# Nanobody design against a cellobiose-specific IIB component

The target is the IIB component of the cellobiose-specific PTS system from *Thomasclavelia ramosa*.

Target sequence: MDKIQQIIPKYKRKGFSKMKKIVLLWDTEIPSDFFVEKLIEESEKGSVKCEIQAYSIAEALENRIDADVVLLSPLICFEQIKIERLVRCPVDIIGIGAYALFDVKAILLKAFDAMRKKRI

Starting nanobody, numbered sequentially along the chain: QVQLQESGGGLVQAGGSLRLSCAASGRTSRTAAYGWFRQAPGKEREFVAAIRSRSGRAKYVDSVKGRFTISRDNSKNTVYLEMNSLKPEDTAVYYCGAQSWYTVELHREEKYDYWGQGTQVTVSS

Structure prediction before any mutation:
């Protein structure tokens, strides 16, 4: 159970530790505070600190998104292109299996993988 | 931007009760948590209670458990601190704070992005 730890060393550089901002977008069933808390706790095991906001797609369409990565619930995957036009950061979709099982490690891996793919 | 304004402070006798209010305005839909902190003269600001914006889950410092209750009225964007069985040791300026991002540490004041001006609570014996 150390996939996060494997990714985090590749992502983290000595002398550079930056708080990563993750935004989760849901349709109407916004994730509980407990779920978001578990995501944060899991990220801190790997020495990379994250801050998370979770809100509805309606809120995202009305207000600016300030994030290093945006993850969409699989239930709103059809909104991906619309959100990509509104932000400068990567946008990806939470896998249905990770969503259904509340697999916080898989969700964090998706976020870090998306941020890594946009590095130039 | 979130603006916070506390009210409800005052003078009360030991054993008495007081309810503090914190009215939040501005972009409150993205607020992850609200907290109450207090600062007595000559002391550092200390954590009192916090509440998660969506779940309503609360945390308290041990010295106020069973006496204080934090709650939130989402329709009014207002956070309350109901203080019962007040003691002279509860005398302080009470500050309301807000966190914009979810973190595990509800009790750490540096995790709060916005603050009110404070309201004085004085408990006489």
């Amino acid at each position: 159970m150390d996939k996060i730890q494997q990714i985090i060393p590749k992502y983290k550089r000595k002398g550079f530790s930056k708080m990563k901002k993750i935004v989760l977008l849901w349709d109407t069933e916004i994730p509980s505070d407990f779920f978001v808390e578990k995501l944060i706790e899991e990220s801190e095991k790997g020495s990379v600190k994250c801050e998370i906001q979770a809100y509805s797609i309606a809120e995202a369409l009305e207000n600016r998104i300030d994030a290093d990565v945006v993850l969409l619930s699989p239930l709103i995957c059809f909104e991906q292109i619309k959100i990509e036009r509104l932000v400068r950061c990567p946008v990806d979709i939470i896998g249905i299996g990770a969503y259904a099982l509340f697999d916080v490690k898989a969700i964090l891996l998706k976020a870090f993988d998306a941020m890594r793919k946009k590095r130039i | 931007q979130v603006q916070l304004q506390e009210s409800g402070g005052g003078l009360v006798q030991a054993g008495g009760s007081l309810r503090l209010s914190c009215a939040a305005s501005g972009r409150t839909s993205r607020t992850a948590a609200y907290g109450w902190f207090r600062q007595a003269p000559g002391k550092e600001r200390e954590f009192v209670a916090a509440i998660r914006s969506r779940s309503g889950r609360a945390k308290y410092v041990d010295s106020v458990k069973g006496r204080f209750t934090i709650s939130r009225d989402n329709s009014k964007n207002t956070v309350y601190l109901e203080m019962n069985s007040l003691k002279p040791e509860d005398t302080a300026v009470y500050y309301c704070g807000a966190q914009s991002w979810y973190t595990v540490e509800l009790h750490r004041e540096e995790k709060y992005d916005y603050w009110g001006q404070g309201t004085q609570v004085t408990v006489s014996s």

All structures and outcomes below are computed predictions, untested by experiment.

## Arg52Pro/Ser100Arg

This design ranks lower than the starting nanobody, which remains the reference for comparison. Originally, Arg52 in CDR2 lies against the target's Asp33 and forms a salt bridge with Glu37, while Ser100 in CDR3 makes a backbone hydrogen bond to the target's Gln53. The mutant cannot be placed reliably, but proline would forfeit the charge pairing.

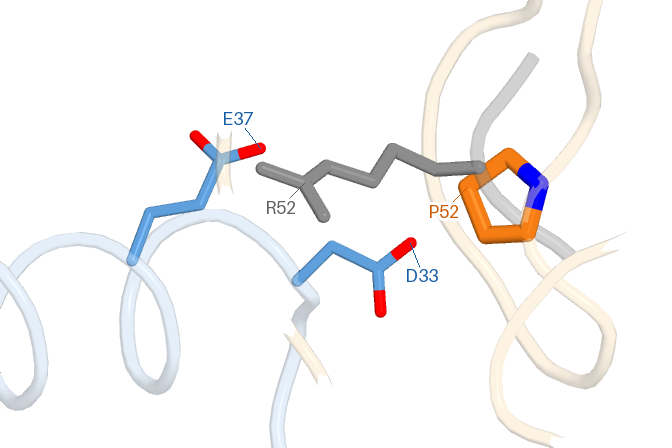
Arg52Pro near target Asp33 and Glu37, with the old side chain gray, the new one orange and target residues blue. The close-ups each come from a single predicted structure, whose polar contacts are dashed; the text follows the consensus of the predictions, so the two can differ.

## Lys111Arg

Predicted affinity increases, and this design becomes the reference. In CDR3, Lys111 only grazes the target's loop residue Met19, whereas arginine rests against it, perhaps because its flat guanidinium group offers more surface. The binder's Arg54 also gains a salt bridge with target Asp33.

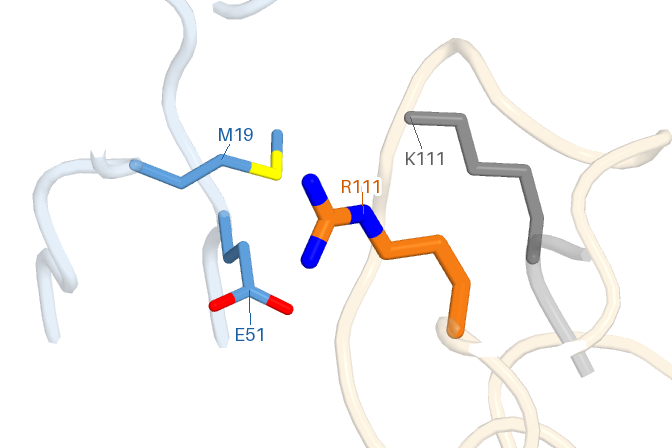
Lys111Arg with target Met19 and Glu51.

## Ser55Asn/Tyr102Trp

Predicted affinity decreases sharply. In the reference, both Ser55 in CDR2 and Tyr102 in CDR3 hydrogen-bond to the target's Asp33. Tyr102 also nestles against target Val36, Ile40 and Ile52 and pairs backbones with Ile52. Tryptophan is bulkier and lacks the hydroxyl, so it may fit poorly, although the mutant's pose is uncertain and Asn55 could contribute.

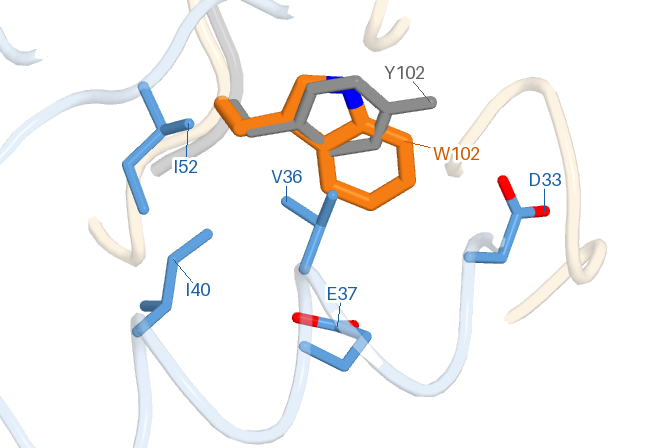
Tyr102Trp with target Asp33, Val36, Glu37, Ile40 and Ile52.

## Arg57Asn/Trp101His

The design ranks far lower and has no dependable pose. Asparagine cannot reproduce the salt bridge from Arg57 in CDR2 to the target's Glu37. Trp101 in CDR3 spreads across target strand residues Lys21, Val23, Glu51, Ile52 and Gln53 and reaches Asp66, a surface that the smaller histidine would probably cover less well.

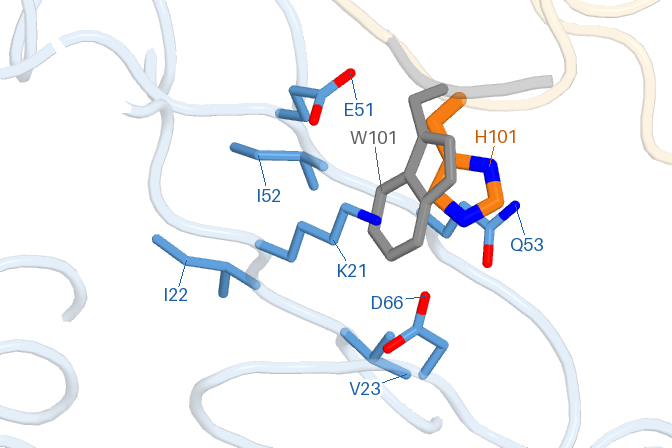
Trp101His laid onto the earlier pose, with target Lys21, Val23 and Glu51 to Gln53 among the residues drawn.

## Tyr102Asn

Alone, this mutation decreases predicted affinity and leaves the binding mode unresolved. Asparagine can form hydrogen bonds, but it probably lacks the reach to meet the target's Asp33 and the nonpolar surface to cover Val36, Ile40 and Ile52 as tyrosine does.

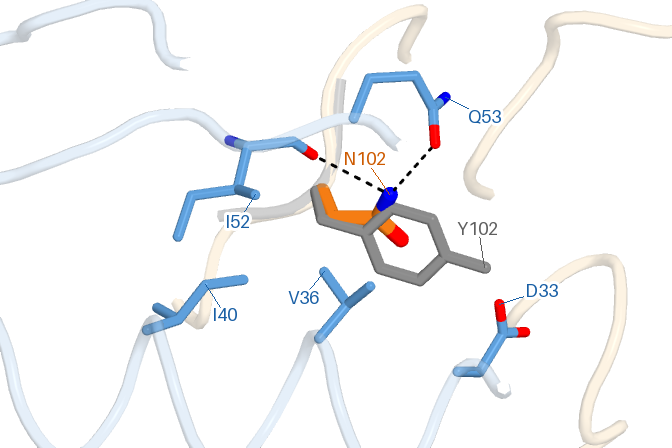
Tyr102Asn with target Asp33, Val36, Ile40, Ile52 and Gln53.

## Arg54Lys/Tyr102Glu

This pair ranks lower, with no trustworthy pose. Lysine retains the charge that Arg54 in CDR2 offers to the target's Asp33. Glutamate at 102, however, would put a negative charge beside that aspartate and a hydrophobic patch, making it the likelier cause.

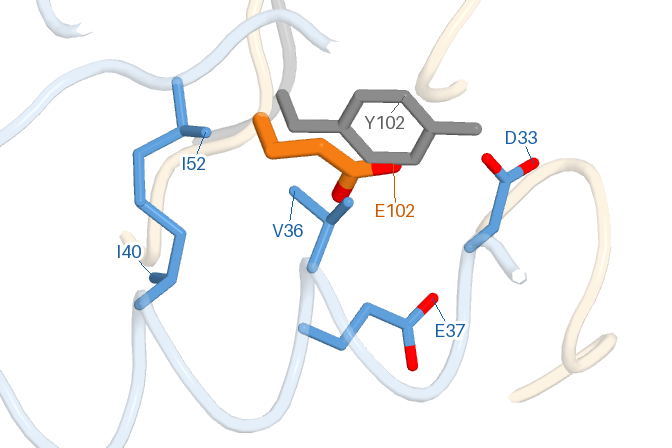
Tyr102Glu with target Asp33, Val36, Glu37, Ile40 and Ile52.

## Tyr102Phe/Glu105Thr

A large decrease in predicted affinity follows. Phenylalanine keeps the ring but lacks the hydroxyl needed to hydrogen-bond with the target's Asp33, while Glu105 in CDR3 merely brushes target Met19 in the reference. The hydroxyl may therefore matter, though the second mutation and an uncertain pose prevent a firm conclusion.

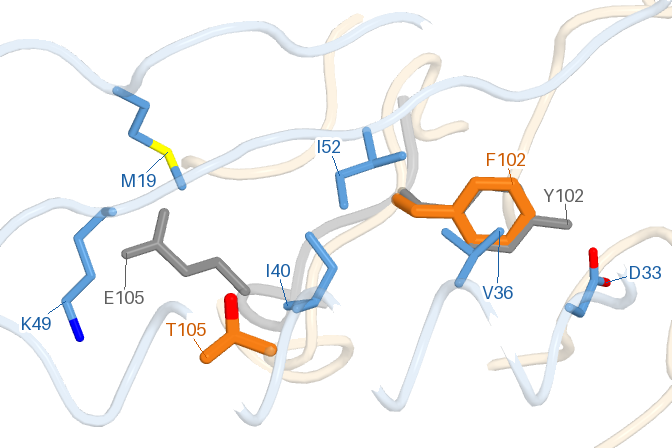
Tyr102Phe/Glu105Thr with target Met19, Asp33, Val36, Ile40, Lys49 and Ile52.

## Arg30Ile/Trp101Thr

The design ranks well below the reference and cannot be positioned with confidence. Arg30 in CDR1 lies against the target's Tyr55, an arrangement well suited to arginine's planar tip. Isoleucine lacks that tip, and threonine is probably too small to replace tryptophan across the target's strands. Either loss could be responsible.

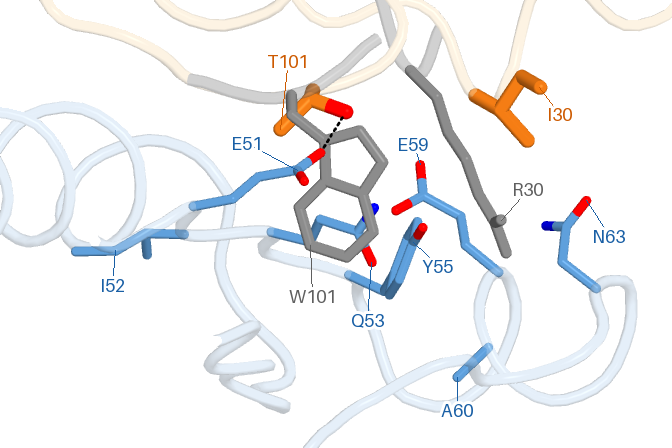
Arg30Ile/Trp101Thr with target residues including Glu51, Ile52, Gln53, Tyr55 and Glu59.

## Arg30Gly/Ser55Glu

Predicted affinity decreases steeply, and no clear pose emerges. Glycine has no side chain to lay against the target's Tyr55. Glutamate at 55, where serine's backbone bonds to target Asp33, may additionally be repelled by that acidic helix.

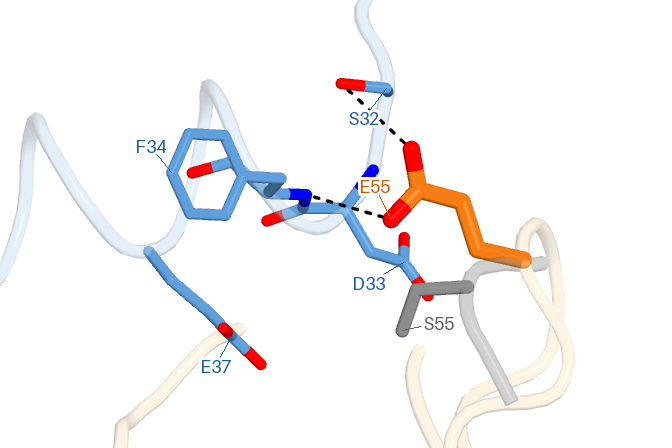
Ser55Glu with target Ser32, Asp33, Phe34 and Glu37.

## Leu106Glu/Arg108Glu

Predicted affinity increases greatly, making this the new reference. Neither original CDR3 residue contacts the target steadily, nor does Glu106, but Glu108 forms a salt bridge with target Lys12. The pose also shifts: the binder's Arg30 gains a backbone hydrogen bond to Gln53, Arg52 a salt bridge with Glu41, and Tyr102 contact with Glu37, while Arg57 loses its bridge to Glu37. A more acidic loop may suit the nearby target lysines, although neither mutation is isolated.

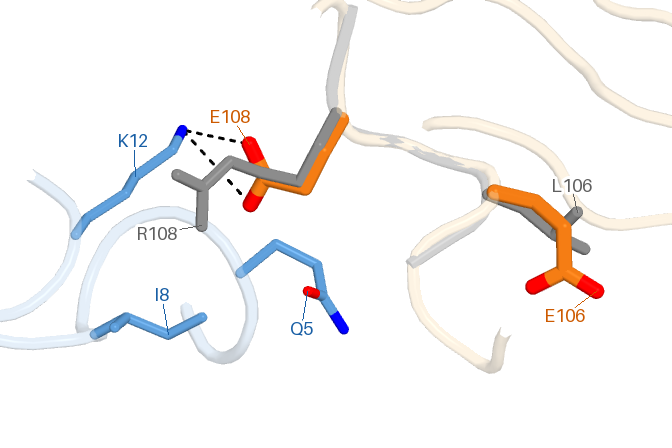
Leu106Glu/Arg108Glu with target Gln5, Ile8 and Lys12, the old binder laid onto the new pose.

## His107Tyr/Glu108Gln

The ranking is essentially unchanged, and the reference is retained. Position 107 in CDR3 makes no lasting target contact with either side chain, and Gln108 gives up the salt bridge to target Lys12. That bridge thus seems dispensable; the preceding gain may owe more to removing Arg108 or introducing Glu106.

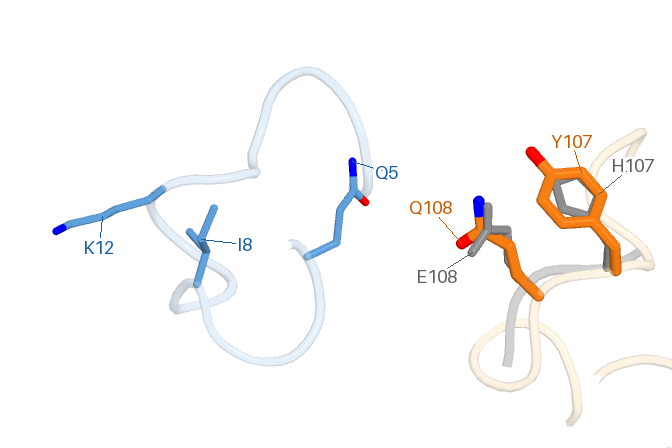
His107Tyr/Glu108Gln with target Gln5, Ile8 and Lys12.

## Arg54Ser/Glu105Tyr

This design ranks higher, and both mutations are carried forward. Ser54 still touches the target's Asp33 but loses the salt bridge. Glu105 had contacted target Met19 and paired with Lys49; tyrosine lies against both, and the binder's Glu108 takes over the bridge to Lys49. The ring plausibly suits the nonpolar parts of these long side chains, though its contribution cannot be separated from serine's.

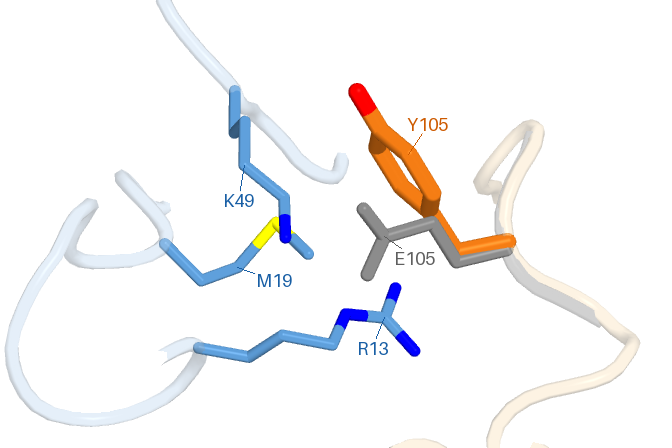
Glu105Tyr with target Arg13, Met19 and Lys49.

## Ser54Arg/Glu108Arg

Predicted affinity decreases substantially. Arg54 restores the salt bridge with target Asp33, and the binder's Arg27 gains a hydrogen bond to Asn63, but Arg108 loses the bridge to target Lys49 and finds no steady partner. A positive charge facing lysine is the more plausible liability, consistent with the earlier gain when Arg108 was replaced.

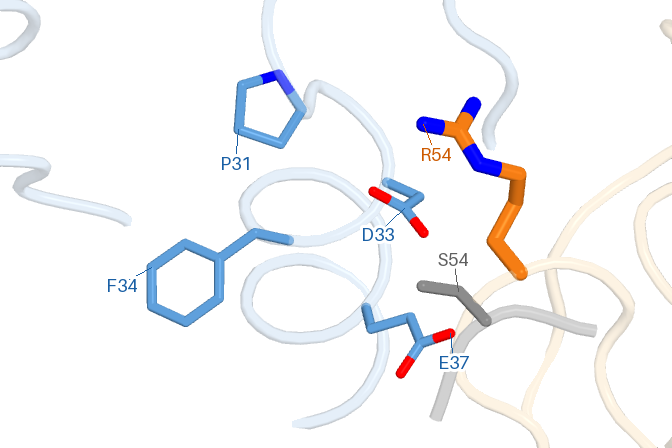
Ser54Arg with target Pro31, Asp33, Phe34 and Glu37.

## Arg52Gly/Thr103Ser

The pair ranks far lower. Glycine abandons Arg52's salt bridges with the target's Glu37 and Glu41. In CDR3, Ser103 settles against target Glu51, where threonine had only light contacts, and neighbouring Tyr102 loses its packing against target Ile52. The missing charge pairs probably matter, but the disturbance in CDR3 may too.

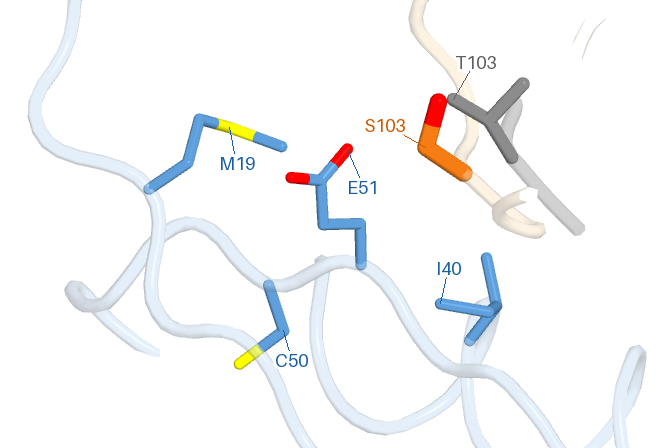
Thr103Ser with target Met19, Ile40, Cys50 and Glu51.

## Tyr105Gln/Glu108Gln

Predicted affinity decreases. Gln105 only skims the target's Met19 and Lys49, which tyrosine had covered, and Gln108 cannot maintain the salt bridge to Lys49. Glutamine was tolerated at 108 earlier, which points toward the lost ring, although Glu108 then had a different partner.

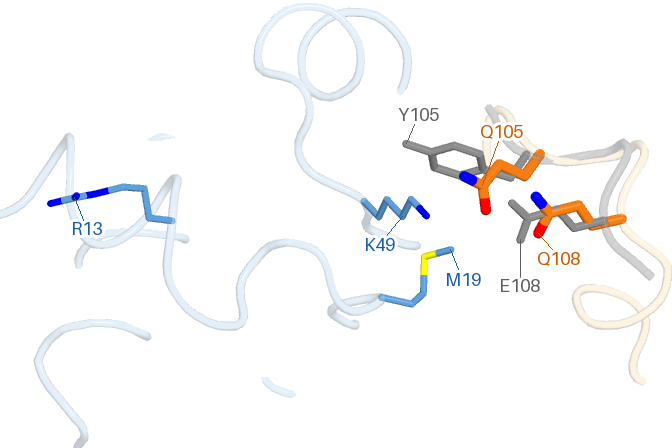
Tyr105Gln/Glu108Gln with target Arg13, Met19 and Lys49.

## Arg52Lys/Glu109Gln

This design ranks much lower. Lys52 touches the target's Glu37 but forms neither of arginine's salt bridges, suggesting that charge alone cannot replace the forked guanidinium group. In CDR3, Gln109 loses glutamate's bridge to target Lys10. New bonds from the binder's Arg27 to Asn63, Arg57 to Glu37 and Tyr105 to Glu44 evidently do not compensate.

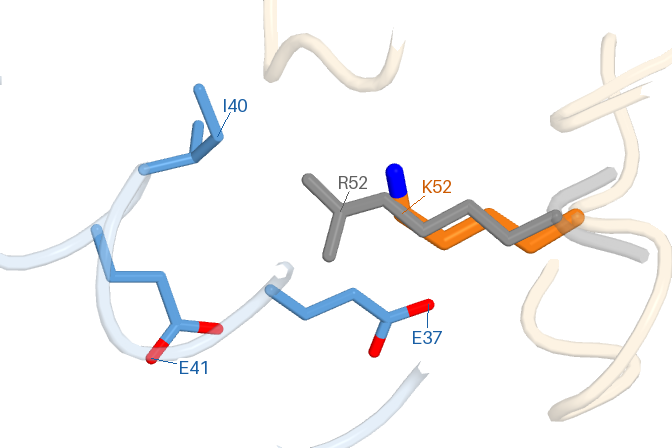
Arg52Lys with target Glu37, Ile40 and Glu41.

## What the target asks of a binder

The best design carries Arg54Ser/Glu105Tyr/Leu106Glu/Arg108Glu/Lys111Arg. It ranks far higher than the starting nanobody, and its interface is predicted with confidence.

Final sequence: QVQLQESGGGLVQAGGSLRLSCAASGRTSRTAAYGWFRQAPGKEREFVAAIRSSSGRAKYVDSVKGRFTISRDNSKNTVYLEMNSLKPEDTAVYYCGAQSWYTVYEHEEERYDYWGQGTQVTVSS

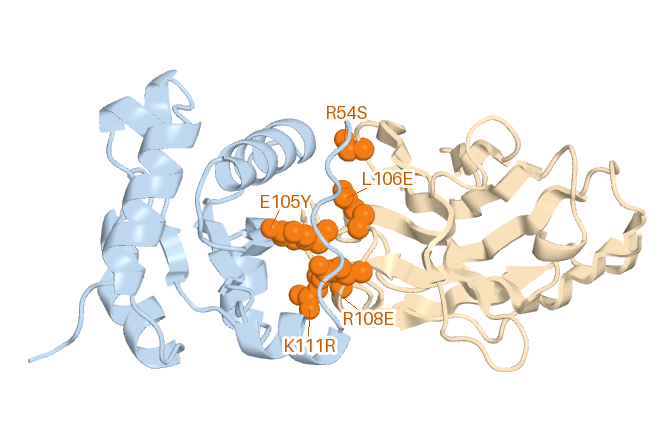
The final complex, with the target pale blue, the binder pale orange and side chains that differ from the start as orange spheres.

The predictions favor an aromatic core in CDR3: tryptophan at 101 across the target's strands, and tyrosine at 102 covering Val36, Ile40 and Ile52 while hydrogen-bonding to Asp33. Around this core, they favor arginine at 52 for the target's Glu37 and Glu41, at 30 for Tyr55 and Glu59, and at 111 for Met19 and Glu51. Arg57 also pairs with target Glu41, while serine suffices at 54 and 55.

Toward the target's lysines, the preferred charge reverses. Glutamates at 108 and 109 meet Lys49 and Lys10, beside a tyrosine at 105 that covers Met19 and Lys49. Glu106 is retained without an evident contact.

The predictions argue against replacing Trp101, Tyr102 or Arg52, even conservatively, against arginine at 108, and against acidic side chains facing the target's Asp33. Only Lys111Arg and Tyr102Asn were examined alone, so the other preferences are inferred from paired mutations and modelled contacts.